# Shaping a nanobody against an EthD domain protein

The target is an EthD domain-containing protein from Pseudomonadota, and the sequence used may be just one domain of it. The binding site lies mostly along a helical stretch, with a neighbouring loop and strand, and mixes hydrophobic side chains, glycines and charged residues.

Target sequence: MILVSVMYPGGADAQPFDLDYYLKHHMPLVRERWSSMGLEKAEVVKASGTPDGSPAPFQVIALLTFRSLDDFKQAGAAHGKEIFGDIPNFFKGQPVVQINEPQSF

Starting nanobody: QVQLQESGGGLVQAGGSLRLSCAASGNIRKFAQIGWYRQAPGKEREFVAGIFLGLFEDYADSVKGRFTISRDNAKNTVYLQMNSLKPEDTAVYYCAVSTRFGGPFGDGADYWGQGTQVTVSS

Structure prediction before any mutation:
Amino acid sequence: MILVSVMYPGGADAQPFDLDYYLKHHMPLVRERWSSMGLEKAEVVKASGTPDGSPAPFQVIALLTFRSLDDFKQAGAAHGKEIFGDIPNFFKGQPVVQINEPQSF
Amino acid sequence: QVQLQESGGGLVQAGGSLRLSCAASGNIRKFAQIGWYRQAPGKEREFVAGIFLGLFEDYADSVKGRFTISRDNAKNTVYLQMNSLKPEDTAVYYCAVSTRFGGPFGDGADYWGQGTQVTVSS
């Protein structure tokens, strides 16, 4: 099981983020294309601040749980150009993408 | 500014193999998309193979199962292994990169190499 973090830079120089488009169009597209390809959970969070009041480094983060790295690779190969190609419709910058292994404690 | 230099082209008999290389002047992990296109005489340039986010491989239907794209981050190089070559694969092969998600790949790639000729004789 892996967690893919898609993190959209925030802060003073950040590009605008169209959250309404993201929630109404982009994330439904992601779910429609990838739910049958090992996507088990998709969550979106919006920055509300930082403990010391400094600007949040990321204004929006999507957290995508895939059954396996191989499933994520196949999902991306099948639909990645469409899904990542939609980004300019809601964000003119570049997201940071990180692949994580959940840990137990 | 990124510079791309292809090598490894040449003349090969049908059924043979070639390995193309694309050396980049910058760190290839910074590219959102990197891939290969080809243009045969009198035809439009067409997508051949690409790597997306460093993980997702995509291939044109005409080359699936015969061509393999790969990369070597230590050498800052992308490869196209071409097996079972056919005369129809004869073209100039171009390496191309985009530094942006969602940018047009092909006509709209940010940087293109100069191309390397592949000629497959029957």

None of these binders has been made or tested, so every structure and binding effect is a prediction. Numbering runs sequentially along each chain and follows no antibody scheme. Each candidate applies replacements to the incumbent, the best binder so far.

## 1. F56->Y and D58->E

In the binder's CDR2, F56 rests against target F72, K73 and G76, while D58 grazes target K81. With F56->Y and D58->E, predicted affinity decreases. No reliable pose emerges. The added hydroxyl may suit a nonpolar contact poorly, but the longer acid could also be responsible.

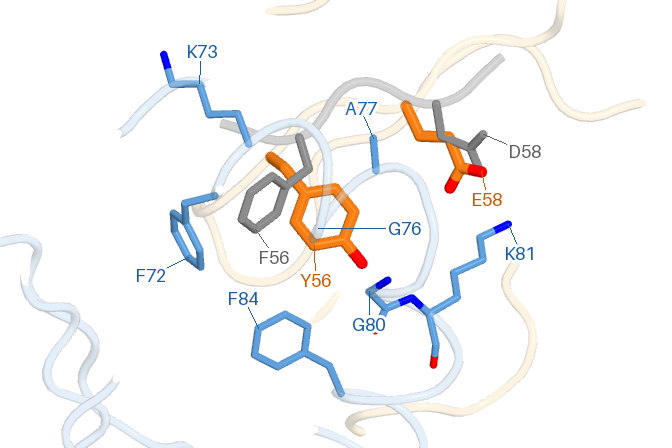
F56->Y and D58->E, with old side chains in gray, new ones in orange, and target residues including F72, K73 and K81 in blue. The close-ups each come from a single predicted structure, whose polar contacts are dashed; the description keeps to bonds found in a majority of the models.

## 2. F52->R and L55->V

Binder F52 covers target G80, K81 and F84, and L55 meets target F72 and I99. The candidate carrying F52->R and L55->V is predicted to bind more weakly. Its placement is uncertain, though a positive charge beside target K81 and a shorter reach toward F72 are both plausible costs.

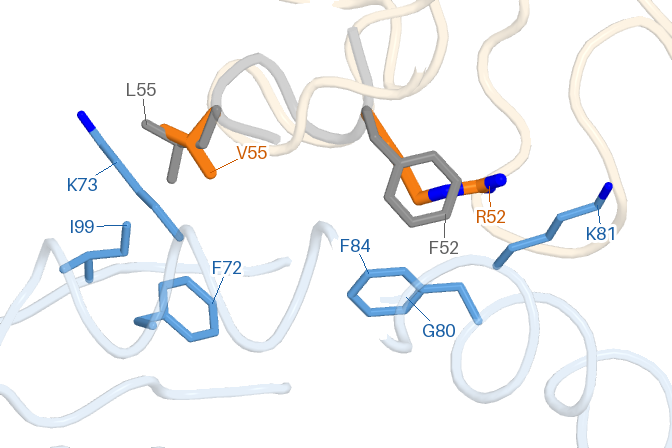
F52->R and L55->V near target F72, G80, K81, F84 and I99.

## 3. F101->L

F101->L replaces a CDR3 residue that contacts target F84, I87, Q94 and P95 and makes a backbone hydrogen bond to Q94. Predicted affinity is essentially unchanged, and the incumbent stays. Leucine keeps only target P95, while binder L55 gains target K73, perhaps offsetting part of the loss.

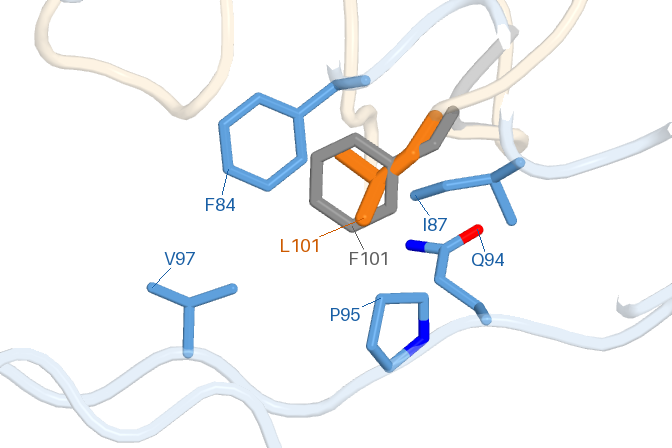
F101->L among target F84, I87, Q94 and P95.

## 4. A32->V, G102->S and G103->R

Of the binder residues altered by A32->V, G102->S and G103->R, only G102 reaches the target, brushing F84, G85 and P88. Predicted affinity increases, and all three replacements are kept. V32 lightly touches target Q94, S102 skims target P88 and Q94, and R103 finds no stable partner. Such faint contacts explain little, although removing glycines may stiffen CDR3.

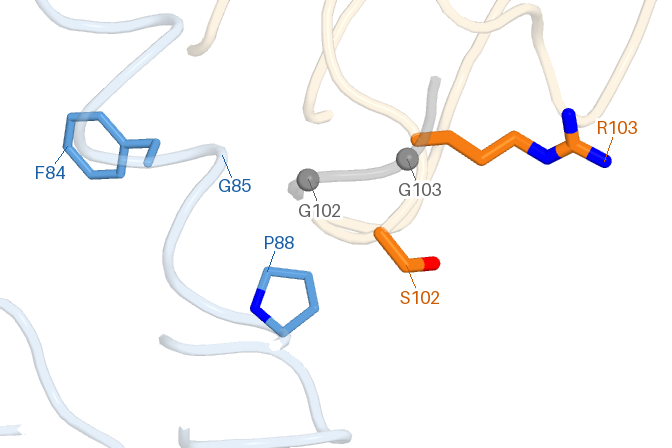
G102->S and G103->R near target F84, G85 and P88.

## 5. S98->E

S98->E puts an acid at a CDR3 position with no lasting target contact. This candidate is predicted to bind more tightly and becomes the incumbent. E98 makes no steady contact either, but binder Q33 now hydrogen-bonds to target K81, and F52 settles against target G80 and K81. Binder R100's packing and F101's hydrogen bond with target Q94 lapse. The benefit appears indirect, possibly a longer-range attraction to the lysine.

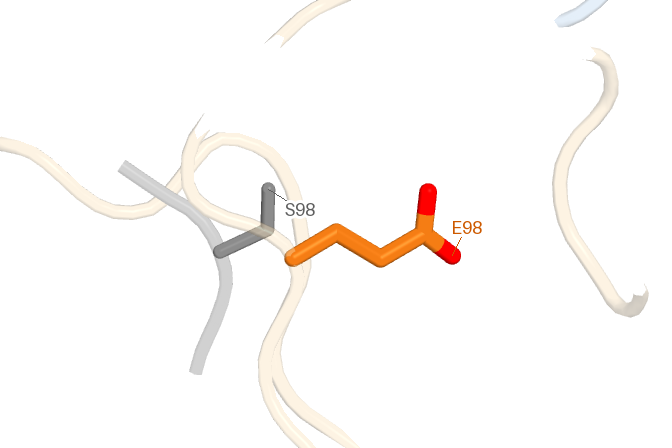
S98->E, with no target residue close enough to be drawn.

## 6. F52->L and D58->I

Binder F52 lies over target G80, K81 and F84, and D58 forms a salt bridge with that lysine. Together, F52->L and D58->I are predicted to improve binding, and both carry forward.

L52 sits on target G80, and I58 against target A77 and K81. Binder F56 gains target F84 and R100 engages target Q94 and the K92 backbone, while F101 loses target P88. Exposed salt bridges compete with water, so exchanging one for nonpolar packing may pay here.

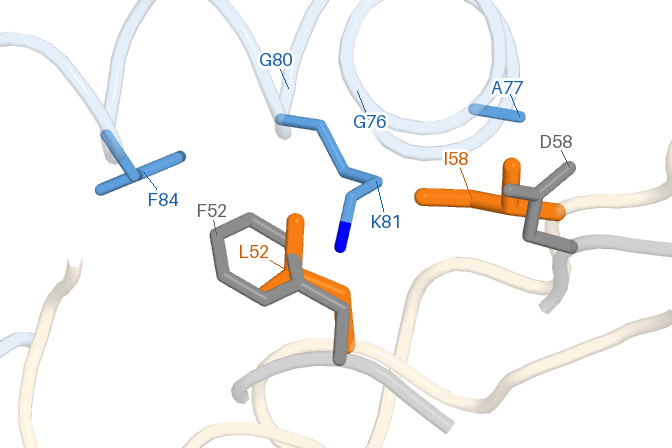
F52->L and D58->I beside target A77, G80, K81 and F84.

## 7. L53->D and F101->L

L53->D and F101->L alter two binder residues that meet target F84, with F101 also spanning target I87, Q94 and P95. Predicted affinity is much lower. D53 remains against target F84, L101 contacts target F84, I87 and P88, and binder R100 disengages. Since F101->L alone is tolerated in candidate 3, a charge pressed against an aromatic ring is the likelier problem, though the surrounding binder has changed too.

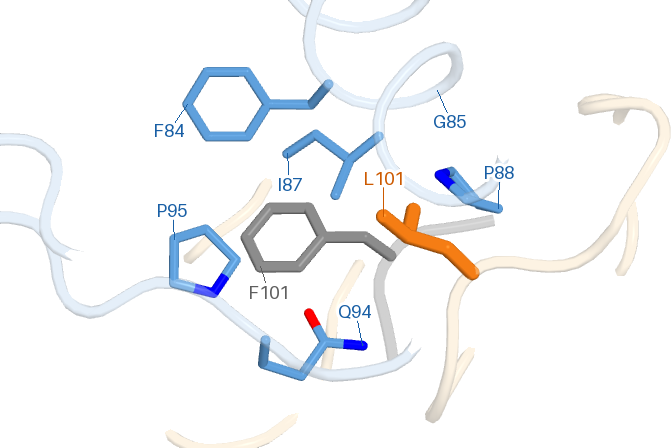
F101->L beside target F84, I87, P88 and P95.

## 8. L53->F, F56->N and I58->E

Binder L53 and F56 share target F84, F56 also covers target F72, K73 and G76, and I58 meets target A77 and K81. With L53->F, F56->N and I58->E, the nanobody is far less likely to bind, by the model. No dependable pose is found. Making two hydrophobic contacts polar probably undermines CDR2's hold on the helix.

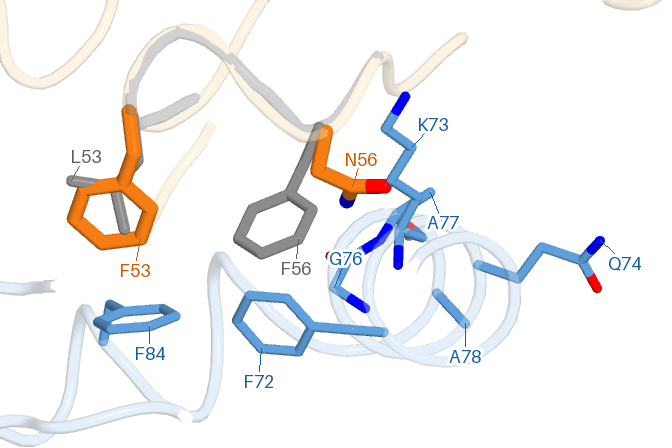
F56->N and L53->F near target F72, K73, G76 and F84, with the variant laid onto the earlier design's pose.

## 9. L53->Y and F101->Y

L53->Y and F101->Y introduce tyrosines where binder L53 touches target F84 and F101 bridges target F84, I87, Q94 and P95. Predicted affinity decreases sharply. Y53 keeps its partner, but Y101 leaves the target loop to hydrogen-bond with the backbone of target K81 and G85. Binder L55 and I58 lose target F72 and A77, respectively. The new bonds apparently cannot repay the disturbed packing.

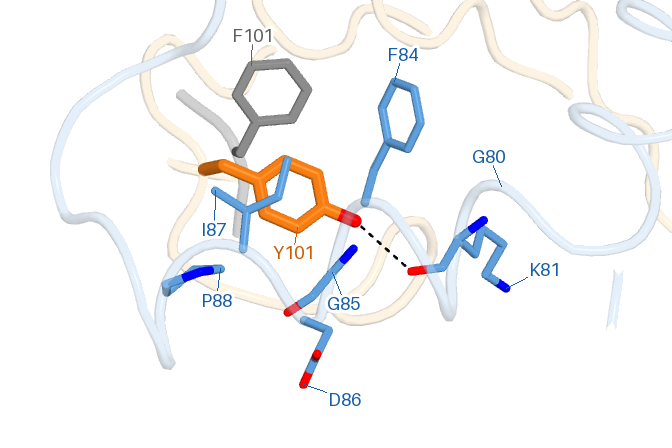
F101->Y with target K81, F84, G85 and P88.

## 10. R100->Y and F101->H

Binder R100 contacts target Q94 and the K92 backbone, next to F101 on the target patch around F84, I87 and P95. The pair R100->Y and F101->H is predicted to impair binding severely. Y100 takes over target I87, Q94 and P95, while H101 has no steady partner. The more polar histidine may fit this patch poorly, and its neighbour does not replace the contact with target F84.

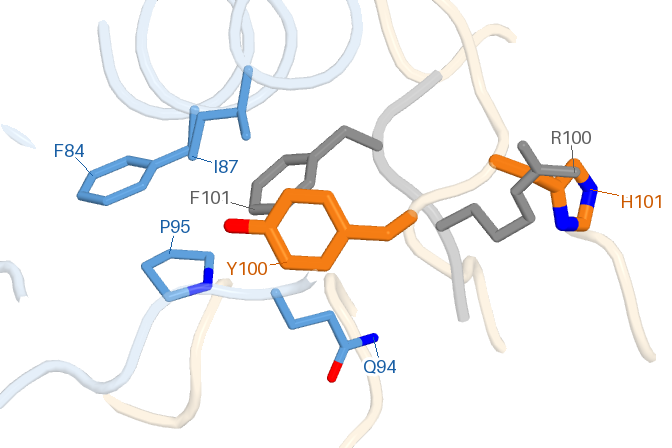
F101->H and R100->Y near target F84, I87, Q94 and P95, with the old binder laid onto the new pose.

## 11. L53->I, I58->V and E98->F

Binder L53 leans on target F84, I58 on target A77 and K81, and E98 has no regular partner. After L53->I, I58->V and E98->F, predicted affinity is about the same, so the incumbent remains. I53 preserves its contact, V58 only skims the helix, and F98 stays unengaged. The CDR2 replacements retain aliphatic character, which may explain the tolerance.

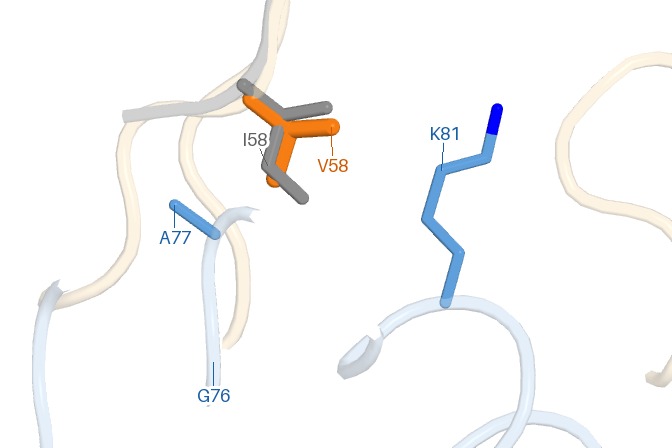
I58->V beside target G76, A77 and K81.

## 12. Q33->S and F105->W

Q33->S shortens a CDR1 residue that grazes target K81, and F105->W enlarges a CDR3 residue with no consistent contact. Predicted affinity is much higher, making this the new incumbent.

S33 has no steady contact, while W105 lies against target K81. Binder S102 hydrogen-bonds to that lysine, and E98 now forms a salt bridge with it. Binder T99 gains a backbone hydrogen bond to target Q94 and F101 adds target P88, while I58 releases the lysine and R100 disengages. The broad indole may cradle the lysine's hydrocarbon stem, with serine making room, but neither replacement is tested alone.

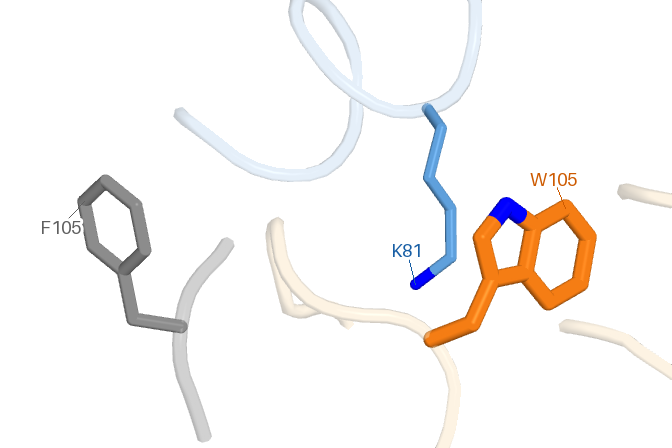
F105->W beside target K81, with the old binder laid onto the new pose.

## 13. E98->F and F101->L

Binder E98 pairs with target K81, and F101 covers target F84, I87, P88, Q94 and P95. With E98->F and F101->L, the candidate is predicted to bind far more weakly. L101 retains much of the patch, but the salt bridge disappears, and binder L52 and S102 also lose the lysine. Both replacements appear in earlier neutral candidates, which suggests that their cost depends on the network since formed around target K81.

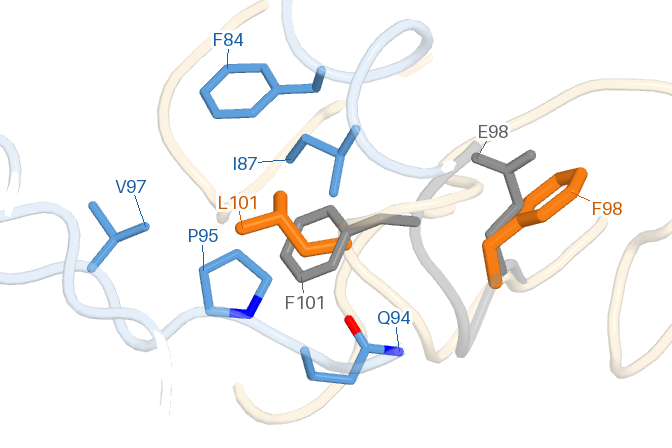
F101->L and E98->F with target F84, I87, Q94 and P95, the old binder laid onto the new pose.

## 14. R29->S, S33->A and R103->T

Binder R29 and S33 lack stable contacts. R103 now lies along target E82, G85 and D86, with a hydrogen bond to the E82 backbone and a salt bridge to D86. Predicted affinity is lower with R29->S, S33->A and R103->T. T103 merely brushes this acidic stretch, so losing arginine's reach and charge is the likeliest cause.

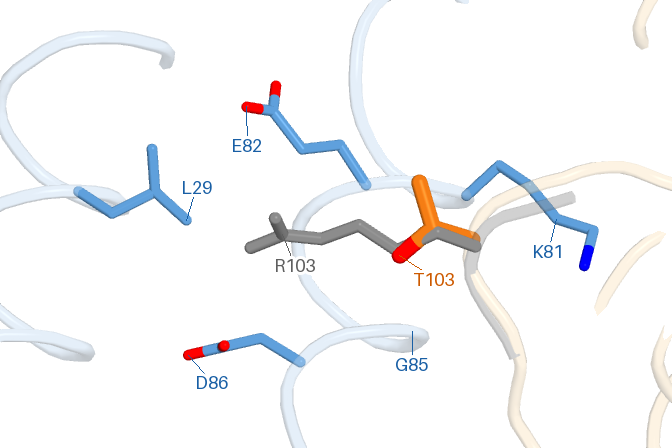
R103->T near target K81, E82, G85 and D86.

## 15. L55->V, F101->N and R103->Y

L55->V, F101->N and R103->Y alter the binder's contacts with target F72 and K73, the F84 patch, and the acidic stretch, respectively. By the model, binding becomes much less likely. The complex has no well-defined arrangement, so the cause is uncertain, but the candidate gives up both hydrophobic surface and the charge that complements target D86.

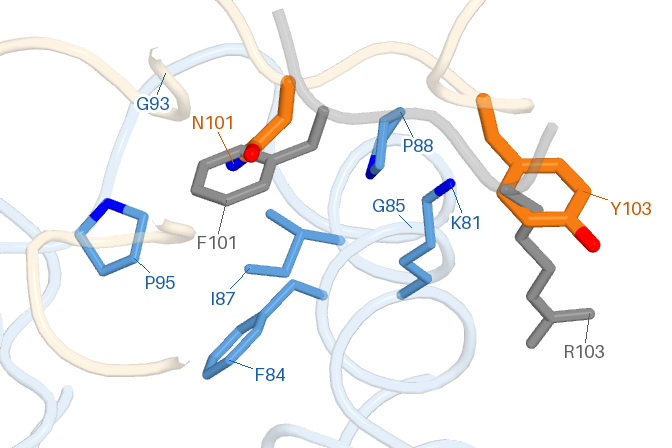
F101->N and R103->Y near target F84, G85, I87 and P95.

## 16. L53->F and F56->S

Binder L53 adjoins target F84, and F56 spans target F72, K73, G76 and F84. L53->F with F56->S brings a large decrease in predicted affinity, and no trustworthy pose results. Serine probably cannot fill the space over target G76. As in candidate 8, however, crowding by binder F53 cannot be separated from loss of the ring at 56.

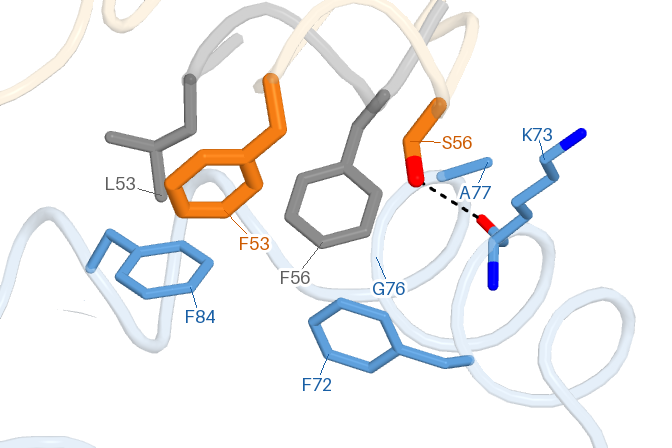
F56->S and L53->F beside target F72, K73, G76 and F84.

## 17. L53->N, L55->F and F101->M

Binder L53 touches target F84, L55 meets target F72 and K73, and F101 reaches from the helix to the target loop. Combining L53->N, L55->F and F101->M is predicted to impair binding greatly. N53 keeps its neighbour and F55 adds target I99, but M101 touches only target F84 and G85. Binder T99 and R103 lose their hydrogen bonds to target Q94 and E82. A looser CDR3 and a polar residue at 53 may both contribute.

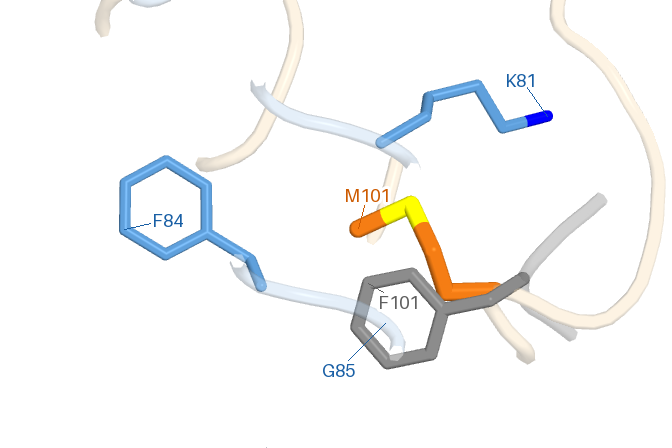
F101->M near target K81, F84 and G85, with the old binder laid onto the new pose.

## 18. L52->H and F56->Y

Binder L52 rests on target G80 and K81, while F56 fits among target F72, K73, G76 and F84. Predicted affinity is far lower after L52->H and F56->Y. H52 shifts to target F84, Y56 loses both target phenylalanines, and binder E98's salt bridge breaks. Together with candidate 1, this hints that position 56 accommodates a hydroxyl poorly, though neither candidate isolates it.

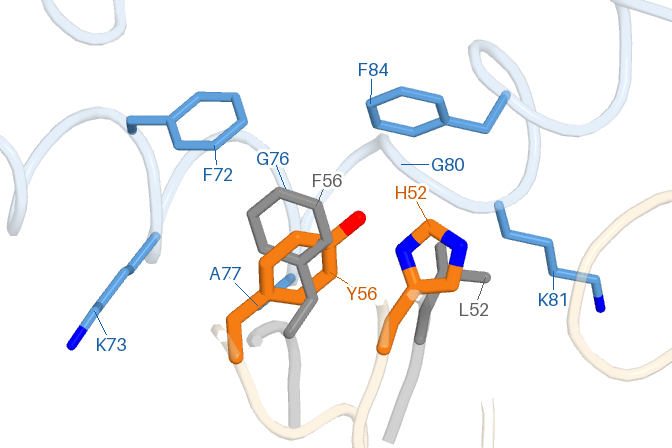
F56->Y and L52->H among target F72, G76, G80, K81 and F84.

## 19. T99->L, F101->Y and R103->S

Binder T99 makes a backbone hydrogen bond to target Q94, F101 occupies the target's F84 patch, and R103 pairs with target D86. The nanobody with T99->L, F101->Y and R103->S is predicted to bind more weakly. L99 keeps the bond and Y101 the packing, but S103 hardly reaches the helix, and binder L52 and S102 loosen around target K81. As in candidate 14, the missing arginine is a reasonable suspect.

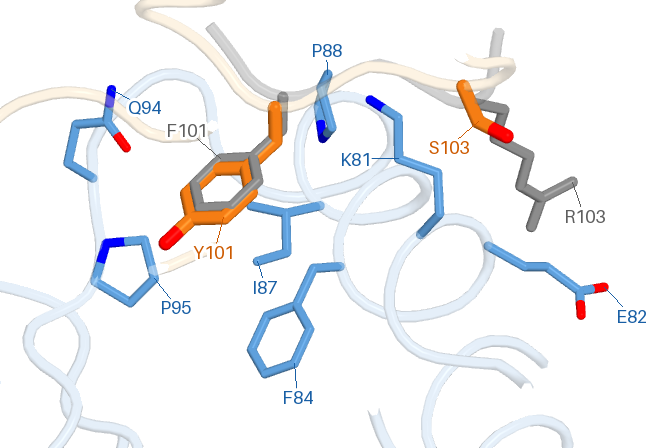
F101->Y and R103->S near target K81, E82, F84, I87 and P95.

## What the target wants from a binder

The best design overall is candidate 12, which is predicted to bind far more tightly than the start. It carries A32->V, Q33->S, F52->L, D58->I, S98->E, G102->S, G103->R and F105->W.

Final nanobody: QVQLQESGGGLVQAGGSLRLSCAASGNIRKFVSIGWYRQAPGKEREFVAGILLGLFEIYADSVKGRFTISRDNAKNTVYLQMNSLKPEDTAVYYCAVETRFSRPWGDGADYWGQGTQVTVSS

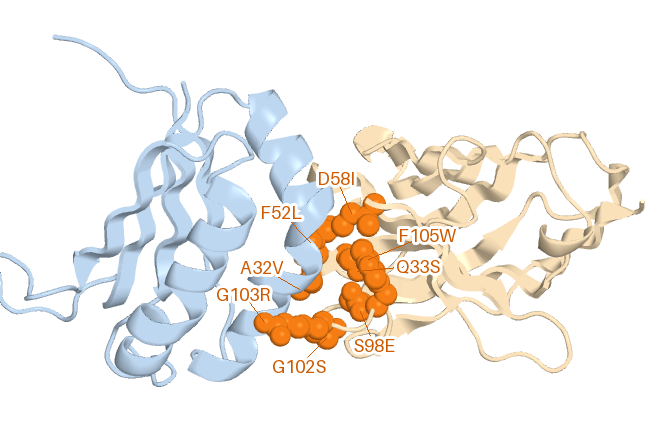
The whole final complex, with the target in pale blue, the binder in pale orange, and side chains that differ from the start as orange spheres.

The predictions favor a hydrophobic CDR2 along the target helix: aliphatic residues at binder positions 52, 53, 55 and 58, and phenylalanine at 56 reaching target F72 and F84. In CDR3, they favor F101 across target F84, I87, P88, Q94 and P95. Beside this core, the preferred design surrounds target K81 with binder E98, S102 and W105, which supply a negative charge, hydrogen bonds and an aromatic surface. Binder R103 complements target D86, and the backbone at position 99 bonds to target Q94.

The predictions disfavor combinations that put polar or charged residues at binder positions 52, 53 or 56, add a ring at 53, or remove the charges at 98 and 103 once they have partners. No candidate replacing F101 improves predicted binding. Because most replacements come in groups, these preferences are better supported as a pattern than as rules for single residues.